# Nanobody designs against a Bacteroidota stress responsive protein

Target sequence: MIKHIVMMRLVELDIREKESQRRLIKEKLEALQGVVPSLISMEVGLNTSDRDVAFDLVLVSTFKDEAGLEAYRLHPEHVLVLNFLRSLVKETAVTDYYLD

Starting nanobody, numbered sequentially along the chain: QVQLVESGGGSVQPGGSLRLSCVVSGYISSNATMGWFRQVPGKGLEWVSGIRLRTGTTYYADSVKGRFTISQDNAKNTVYLQMNSLKPEDTAMYYCAALEESPYTAFGQVYWGKGTQVTVSS

The two are predicted to dock like this:
């Protein structure tokens, strides 16, 4: 099993718009579960820290193997979400690791 | 600017073979992953196979393992899908896709071809 973790920092938005967009991103990403066959689980966490180093949100997803992750990355439904994210996310940090 | 053009589709009897090609026009980074998807009318899109261009690492859906082989020819900017032992359930529109990752953008760029039809019937 592979864990795929992506932290995201949004572009500068006022507080109300930032909160609205983070919730929409969570909704769109979590909706991929059951639509993208290789996606076992998807959880999006919204940051509650007030530290400057904190990212705004994180996705935590699980796949059976590298083939499943690659299928997800290229899947058209995932690509639609990526296109939505491009105008909102200025920075990402990615970690992929095997579960045992 | 970057375009993916599929070719090699057609009609074949069960047990037959076809070779699909996906030609990349324009520049694409060797950090890209390329792959094939297929769609039967009225059904969802199914991932078939993928290849990481830099390493040559290949991936296959369980439904095609042992029958399909993905490969690349970097000199021709082309990715191939060799389809052997074709079955009626392999009938679909086949799409080539590429994900080009960039250290300068949050999510990289995805490109899709227009598709090539594969029909397997008696």
């Amino acid at each position: 099993m592979i864990k795929h973790i992506v932290m995201m920092r949004l572009v500068e938005l006022d507080i109300r718009e930032k909160e609205s967009q983070r919730r929409l991103i969570k909704e769109k990403l979590e909706a991929l579960q059951g639509v993208v066959p290789s996606l076992i689980s998807m959880e999006v966490g919204l940051n509650t820290s007030d530290r400057d180093v904190a990212f705004d949100l994180v996705l935590v997803s699980t796949f059976k193997d590298e083939a499943g992750l690659e299928a997800y990355r290229l899947h058209p439904e995932h690509v639609l979400v990526l296109n939505f994210l491009r105008s909102l996310v200025k920075e990402t940090a990615v970690t992929d690791y095997y579960l045992d | 600017q970057v375009q993916l053009v599929e070719s090699g589709g057609g009609s074949v009897q069960p047990g037959g073979s076809l070779r699909l090609s996906c030609v990349v026009s324009g520049y694409i980074s060797s950090n890209a992953t390329m792959g094939w998807f297929r769609q039967v009318p009225g059904k969802g899109l199914e991932w078939v196979s993928g290849i990481r261009l830099r390493t040559g690492t290949t991936y296959y859906a369980d439904s095609v393992k042992g029958r399909f082989t993905i490969s690349q020819d970097n000199a021709k900017n082309t990715v191939y899908l060799q389809m052997n032992s074709l079955k009626p359930e392999d009938t679909a529109m086949y799409y080539c896709a590429a994900l080009e990752e960039s250290p300068y953008t949050a999510f990289g760029q995805v490109y899709w071809g227009k598709g090539t039809q594969v029909t397997v019937s008696s």

All structures and binding changes come from computational predictions, not measurements.

## Trial 1: R52S/Y59F

The predicted affinity with R52S/Y59F in CDR2 about equals that of the starting design. Serine removes a positive charge near target R73 and makes no steady contact. F59 packs against target E66, A67 and E70 as the tyrosine did, so the hydroxyl appears dispensable. Neither edit is kept.

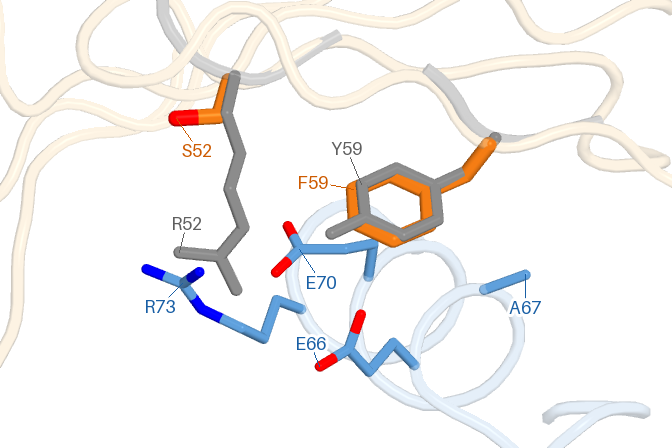
Y59F and R52S beside target E66, A67, E70 and R73, with old side chains gray, new ones orange and target residues blue. Dashes in these pictures mark polar contacts in a single prediction; the text follows the consensus of the predictions, so the two can differ.

## Trial 2: Y59N/E101R

The binder bearing Y59N/E101R is predicted to perform like the starting design, which stays. The smaller N59 keeps only target A67. In CDR3, E101R trades a salt bridge with target R73 for one with E70, while placing a like charge near R73. Framework residue F37 also reaches target A71, so gains and losses may cancel.

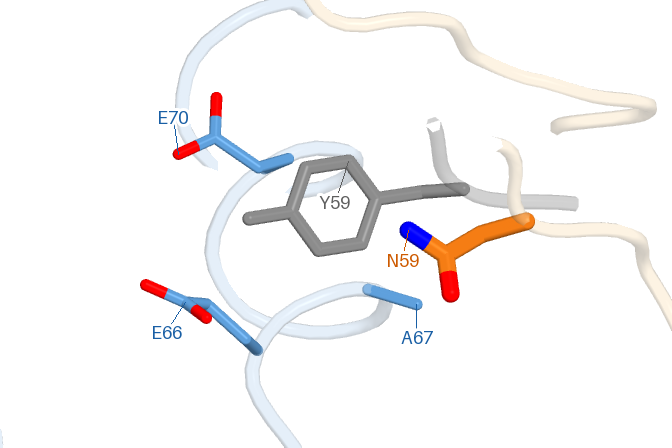
Y59N with target E66, A67 and E70.

## Trial 3: G108V/V110L

With G108V/V110L in CDR3, predicted affinity stays about where it was, and the pair is dropped. Position 108 exchanges its backbone hydrogen bond to target R86 for packing on L82. L110 reaches target P76 as well as V79. Binder F107, however, loses target M8, L82 and L85 and gains only R86, suggesting that the added bulk shifts the loop.

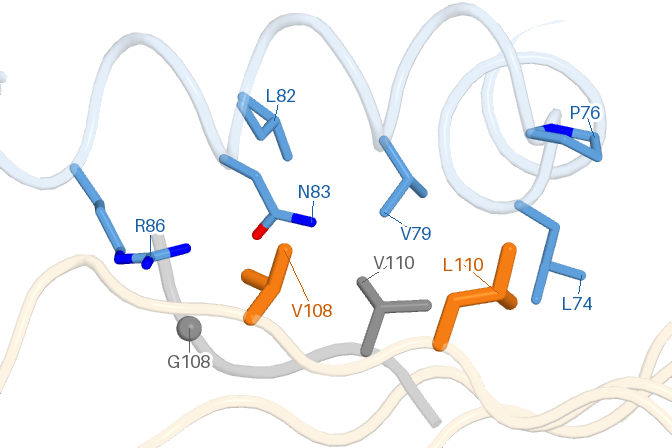
G108V and V110L with target L74, P76, V79, L82, N83 and R86.

## Trial 4: A98P/V110I

The A98P/V110I variant is expected to lose much of its affinity and is discarded. In CDR3, A98 had only grazed target L74, while V110 rested on V79. The variant cannot be placed reliably on the target, so contacts offer no explanation. Proline may distort the base of the loop, but neither edit is tested alone.

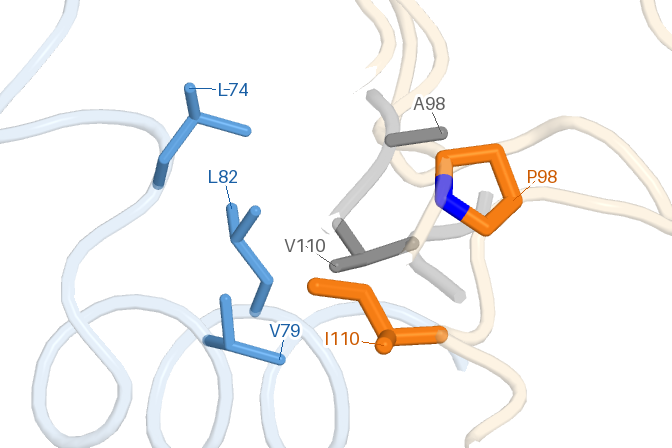
A98P and V110I with target L74, V79 and L82.

## Trial 5: L99I/E101S

With L99I/E101S in CDR3, the modelled complex seems about as tightly bound as the start, which remains the best design so far. I99 keeps target L74 but loses R73, and S101 gives up the R73 salt bridge. New contacts may compensate: binder T105 packs on target T92, and the F107 backbone hydrogen-bonds to target R86.

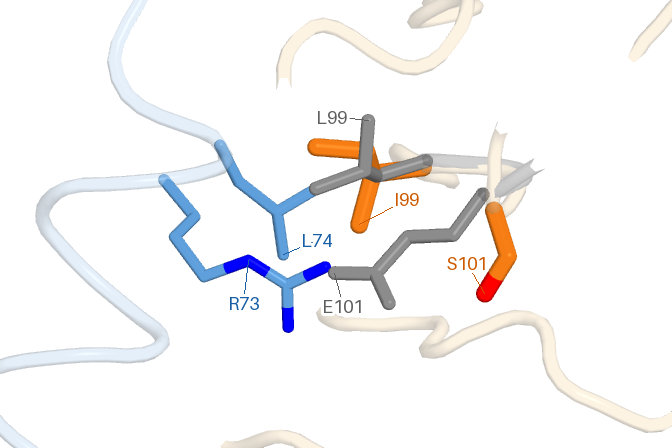
L99I and E101S with target R73 and L74.

## Trial 6: T33S/Y59N

The T33S/Y59N variant is predicted to engage the target about as strongly as the start and is not kept. In CDR1, T33 only brushed target E70, R73 and L74, whereas S33 hydrogen-bonds to E70. That bond may offset lost packing, as N59 again holds only target A67 and framework W47 loses that same residue.

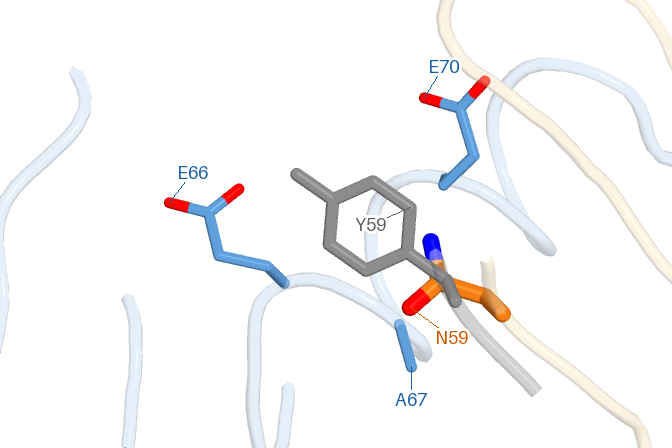
Y59N beside target E66, A67 and E70.

## Trial 7: G35P/Y59E

The predicted affinity with G35P/Y59E trails that of the starting design, so both edits are dropped. G35 in CDR1 lay at the edge of target L74, and Y59 covered target E66, A67 and E70. No dependable pose emerges. Proline could strain the binder's backbone, and E59 could be repelled by the two target glutamates.

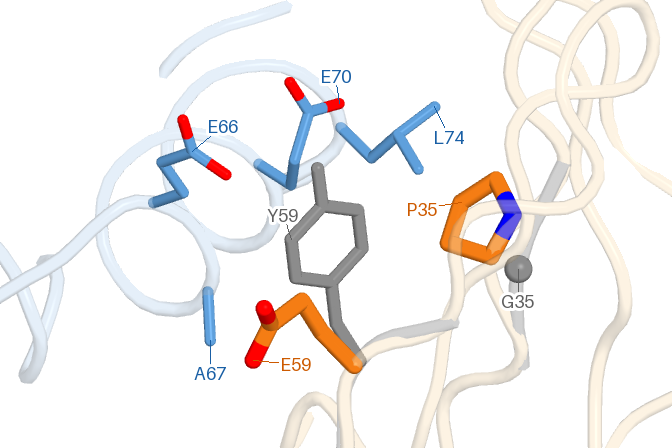
Y59E and G35P, laid onto the earlier design's pose, with target E66, A67, E70 and L74.

## Trial 8: F107I/Q109I

The binder bearing F107I/Q109I in CDR3 is predicted to outperform the start and becomes the best design so far. I107 keeps target L82, L85 and V89, gives up M8 and T92, and adds R86. Binder A106 gains target K90 and E91. Position 109 hardly meets target R86 before or after, so a plausible reading is that the compact isoleucine at 107 seats the loop better on this largely hydrophobic patch.

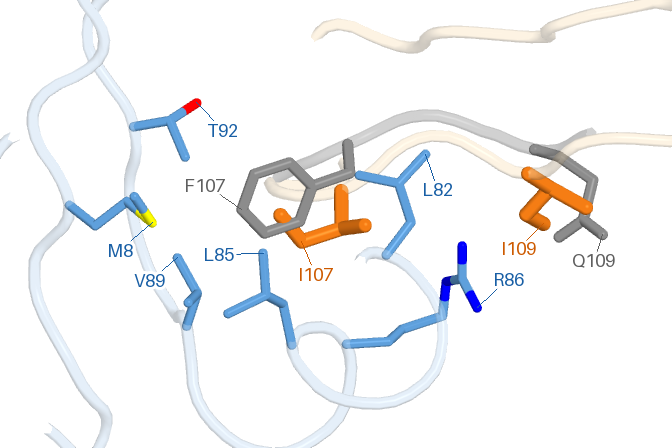
F107I and Q109I with target M8, L82, L85, R86, V89 and T92.

## Trial 9: G108S/V110G

With G108S/V110G, predicted affinity rises sharply, and both edits are carried forward. S108 keeps the backbone hydrogen bond to target R86, while G110 gives up most of the packing on V79. Framework W112 gains a hydrogen bond to the backbone of target L74, and binder T33 replaces L99 in packing on L74. Glycine may let the loop settle differently, though the contacts do not readily explain so large a gain.

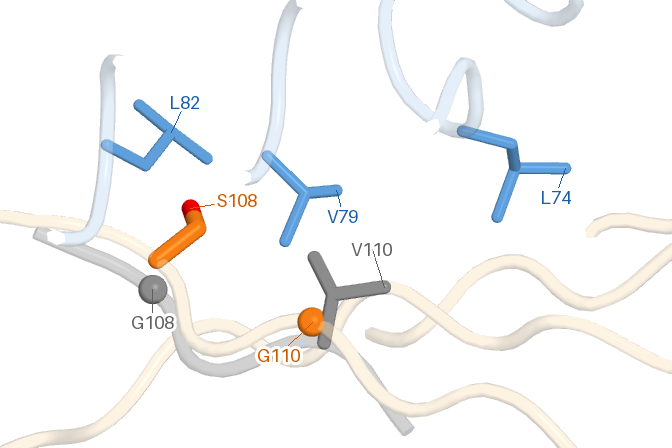
G108S and V110G with target L74, V79 and L82.

## Trial 10: G35R/I107V

The G35R/I107V variant is expected to lose a great deal of affinity relative to the best design so far and is discarded. It has no reliable pose. Arginine may not fit where glycine sat beside target L74, and valine may cover target L82, L85, R86 and V89 less well than isoleucine. Either edit could be responsible.

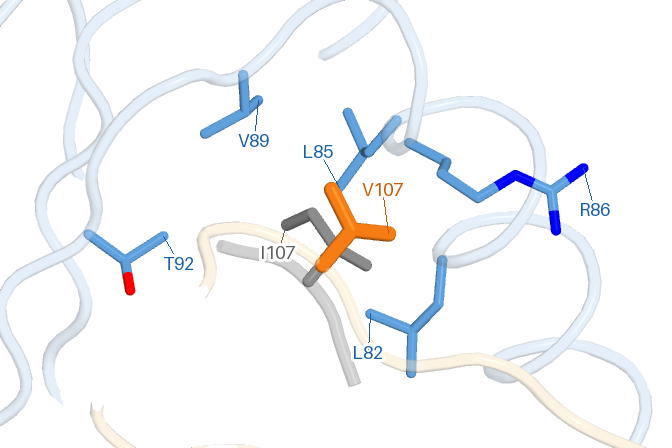
I107V with target L82, L85, R86, V89 and T92.

## Trial 11: A106P/I109Q

With A106P/I109Q, the modelled complex seems about as tightly bound as the best design so far, which stays. Like alanine, P106 packs on target V89, K90 and E91 and makes a backbone hydrogen bond to T92, and it adds packing on T92. Q109 hydrogen-bonds to target R86, which I109 only skimmed. These additions bring no clear benefit.

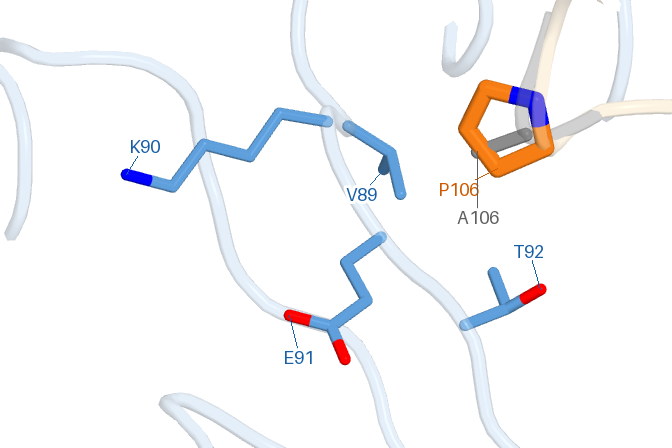
A106P with target V89, K90, E91 and T92.

## Trial 12: A106P/S108P

The A106P/S108P variant is predicted to engage the target more strongly and becomes the best design so far. P106 again covers target V89 through T92, this time without the T92 hydrogen bond. P108 keeps the backbone bond to target R86 and adds packing on L82. Binder T105 gains target R86, while W112 loses its bond to target L74.

The prolines may stiffen CDR3 in a shape that fits. Since A106P brought no gain in trial 11, P108 or the pairing is the likelier cause.

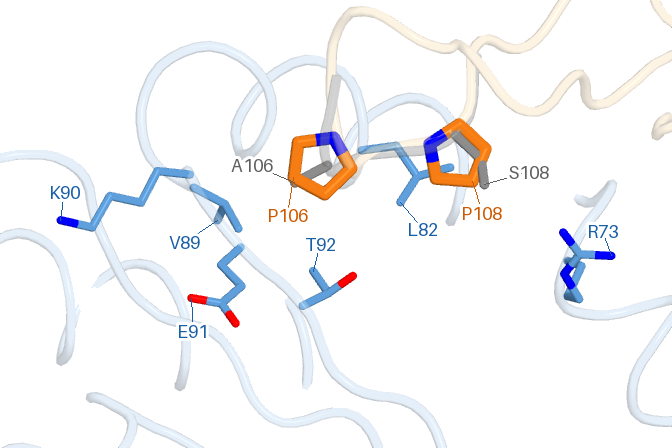
A106P and S108P with target R73, L82, V89, K90, E91 and T92.

## Trial 13: P106K/I107Y

The predicted affinity with P106K/I107Y falls far short of the best design so far, and the pair is dropped. The flexible, charged K106 holds none of proline's contacts with target V89 through T92. Y107 meets the same target residues as isoleucine, but binder T105 and P108 both lose their hold on target R86. The loop appears to have loosened on both sides of 107.

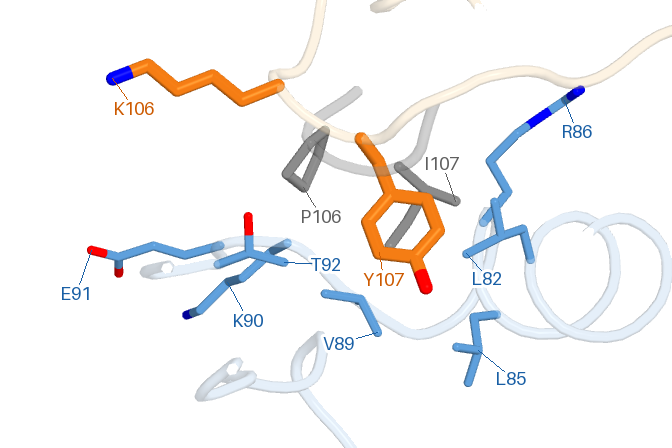
P106K and I107Y with target L82, L85, R86, V89, K90, E91 and T92.

## Trial 14: I107L/G110A

The binder bearing I107L/G110A is predicted to underperform the best design so far and is set aside. L107 keeps target L85 and R86 and adds a backbone hydrogen bond to R86, but loses L82 and V89. A110 packs on target V79. Binder T105 loses target R86, and T33 moves from target L74 to E70, while binder L99 regains L74 and P106 bonds to target T92. Leucine's different branching may fit less well, or alanine may undo what glycine allowed.

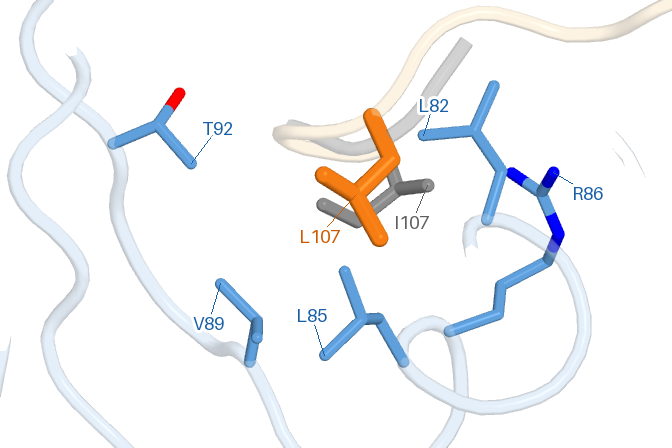
I107L with target L82, L85, R86, V89 and T92.

## Trial 15: T105N/P108G

With T105N/P108G, predicted affinity falls, and the best design so far stays. N105 makes only slight contact with target R86, where threonine packed. G108 keeps the backbone bond to R86 but loses target L82 and the rigidity of proline. A new hydrogen bond from binder T33 to target R73 apparently does not compensate.

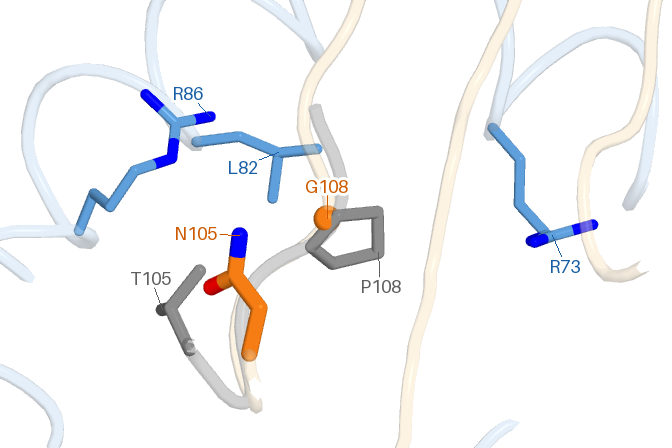
T105N and P108G with target R73, L82 and R86.

## Trial 16: Y104G/T105N

The Y104G/T105N variant is expected to keep about the same affinity and is not adopted. CDR3 position 104 has no steady target contact as either residue. N105 now packs on target R86 and hydrogen-bonds to its backbone. Binder I109 also packs on R86, and I107 replaces P108 in making the backbone bond to it. Asparagine is tolerated here, which points toward P108G as the likelier cost in trial 15.

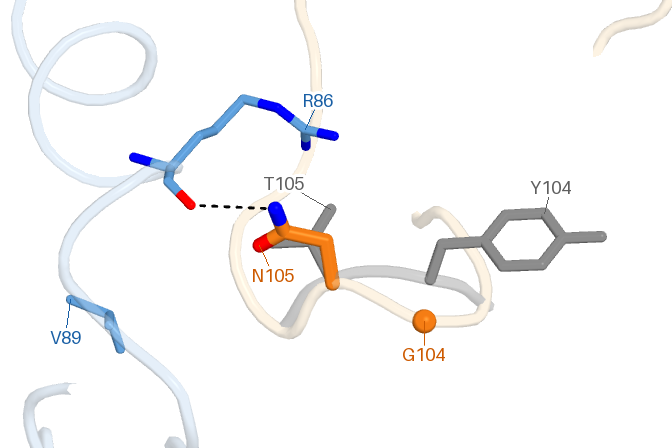
Y104G and T105N with target R86 and V89.

## The resulting design

The overall best design comes from trial 12 and carries A106P/F107I/G108P/Q109I/V110G relative to the start. It is predicted to bind far more strongly, with a confidently modelled interface.

Final sequence: QVQLVESGGGSVQPGGSLRLSCVVSGYISSNATMGWFRQVPGKGLEWVSGIRLRTGTTYYADSVKGRFTISQDNAKNTVYLQMNSLKPEDTAMYYCAALEESPYTPIPIGYWGKGTQVTVSS

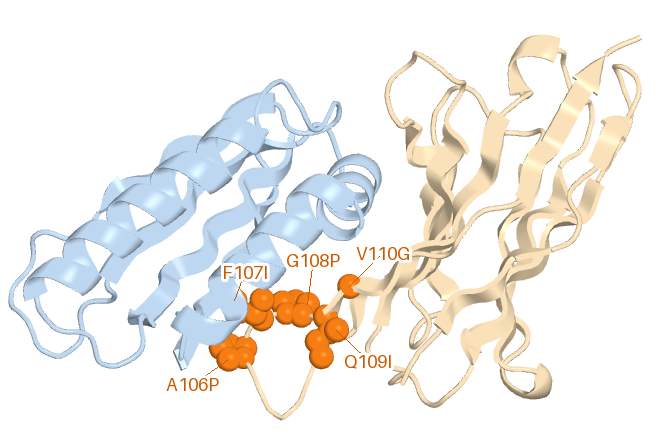
The whole final complex, with the target pale blue, the binder pale orange and side chains that differ from the start as orange spheres.

## What the target wants from a binder

The predictions favor a compact, stiff, nonpolar CDR3 segment. Proline at 106 covers target V89 through T92, and isoleucine at 107 meets L82, L85, R86 and V89. Proline at 108 packs on target L82 while its backbone bonds to R86, which binder T105 also touches. Glycine is favored at 110, and 109 appears to accept isoleucine or glutamine. All edits came in pairs, so these individual preferences are inferences.

Hydrophobic framework residues F37, L45, W47 and W112, never varied here, cover target A67, A71 and L74 through P76. Binder T33, R52, Y59, L99 and E101 meet the charged patch of target E66, E70 and R73, where several substitutions leave predicted affinity about unchanged.

The predictions argue against proline or arginine at 35, proline at 98 and an acid at 59, all of which appear in variants without a reliable pose. Lysine at 106, a return to glycine at 108, and valine, leucine or tyrosine at 107 also appear in variants predicted to bind more weakly.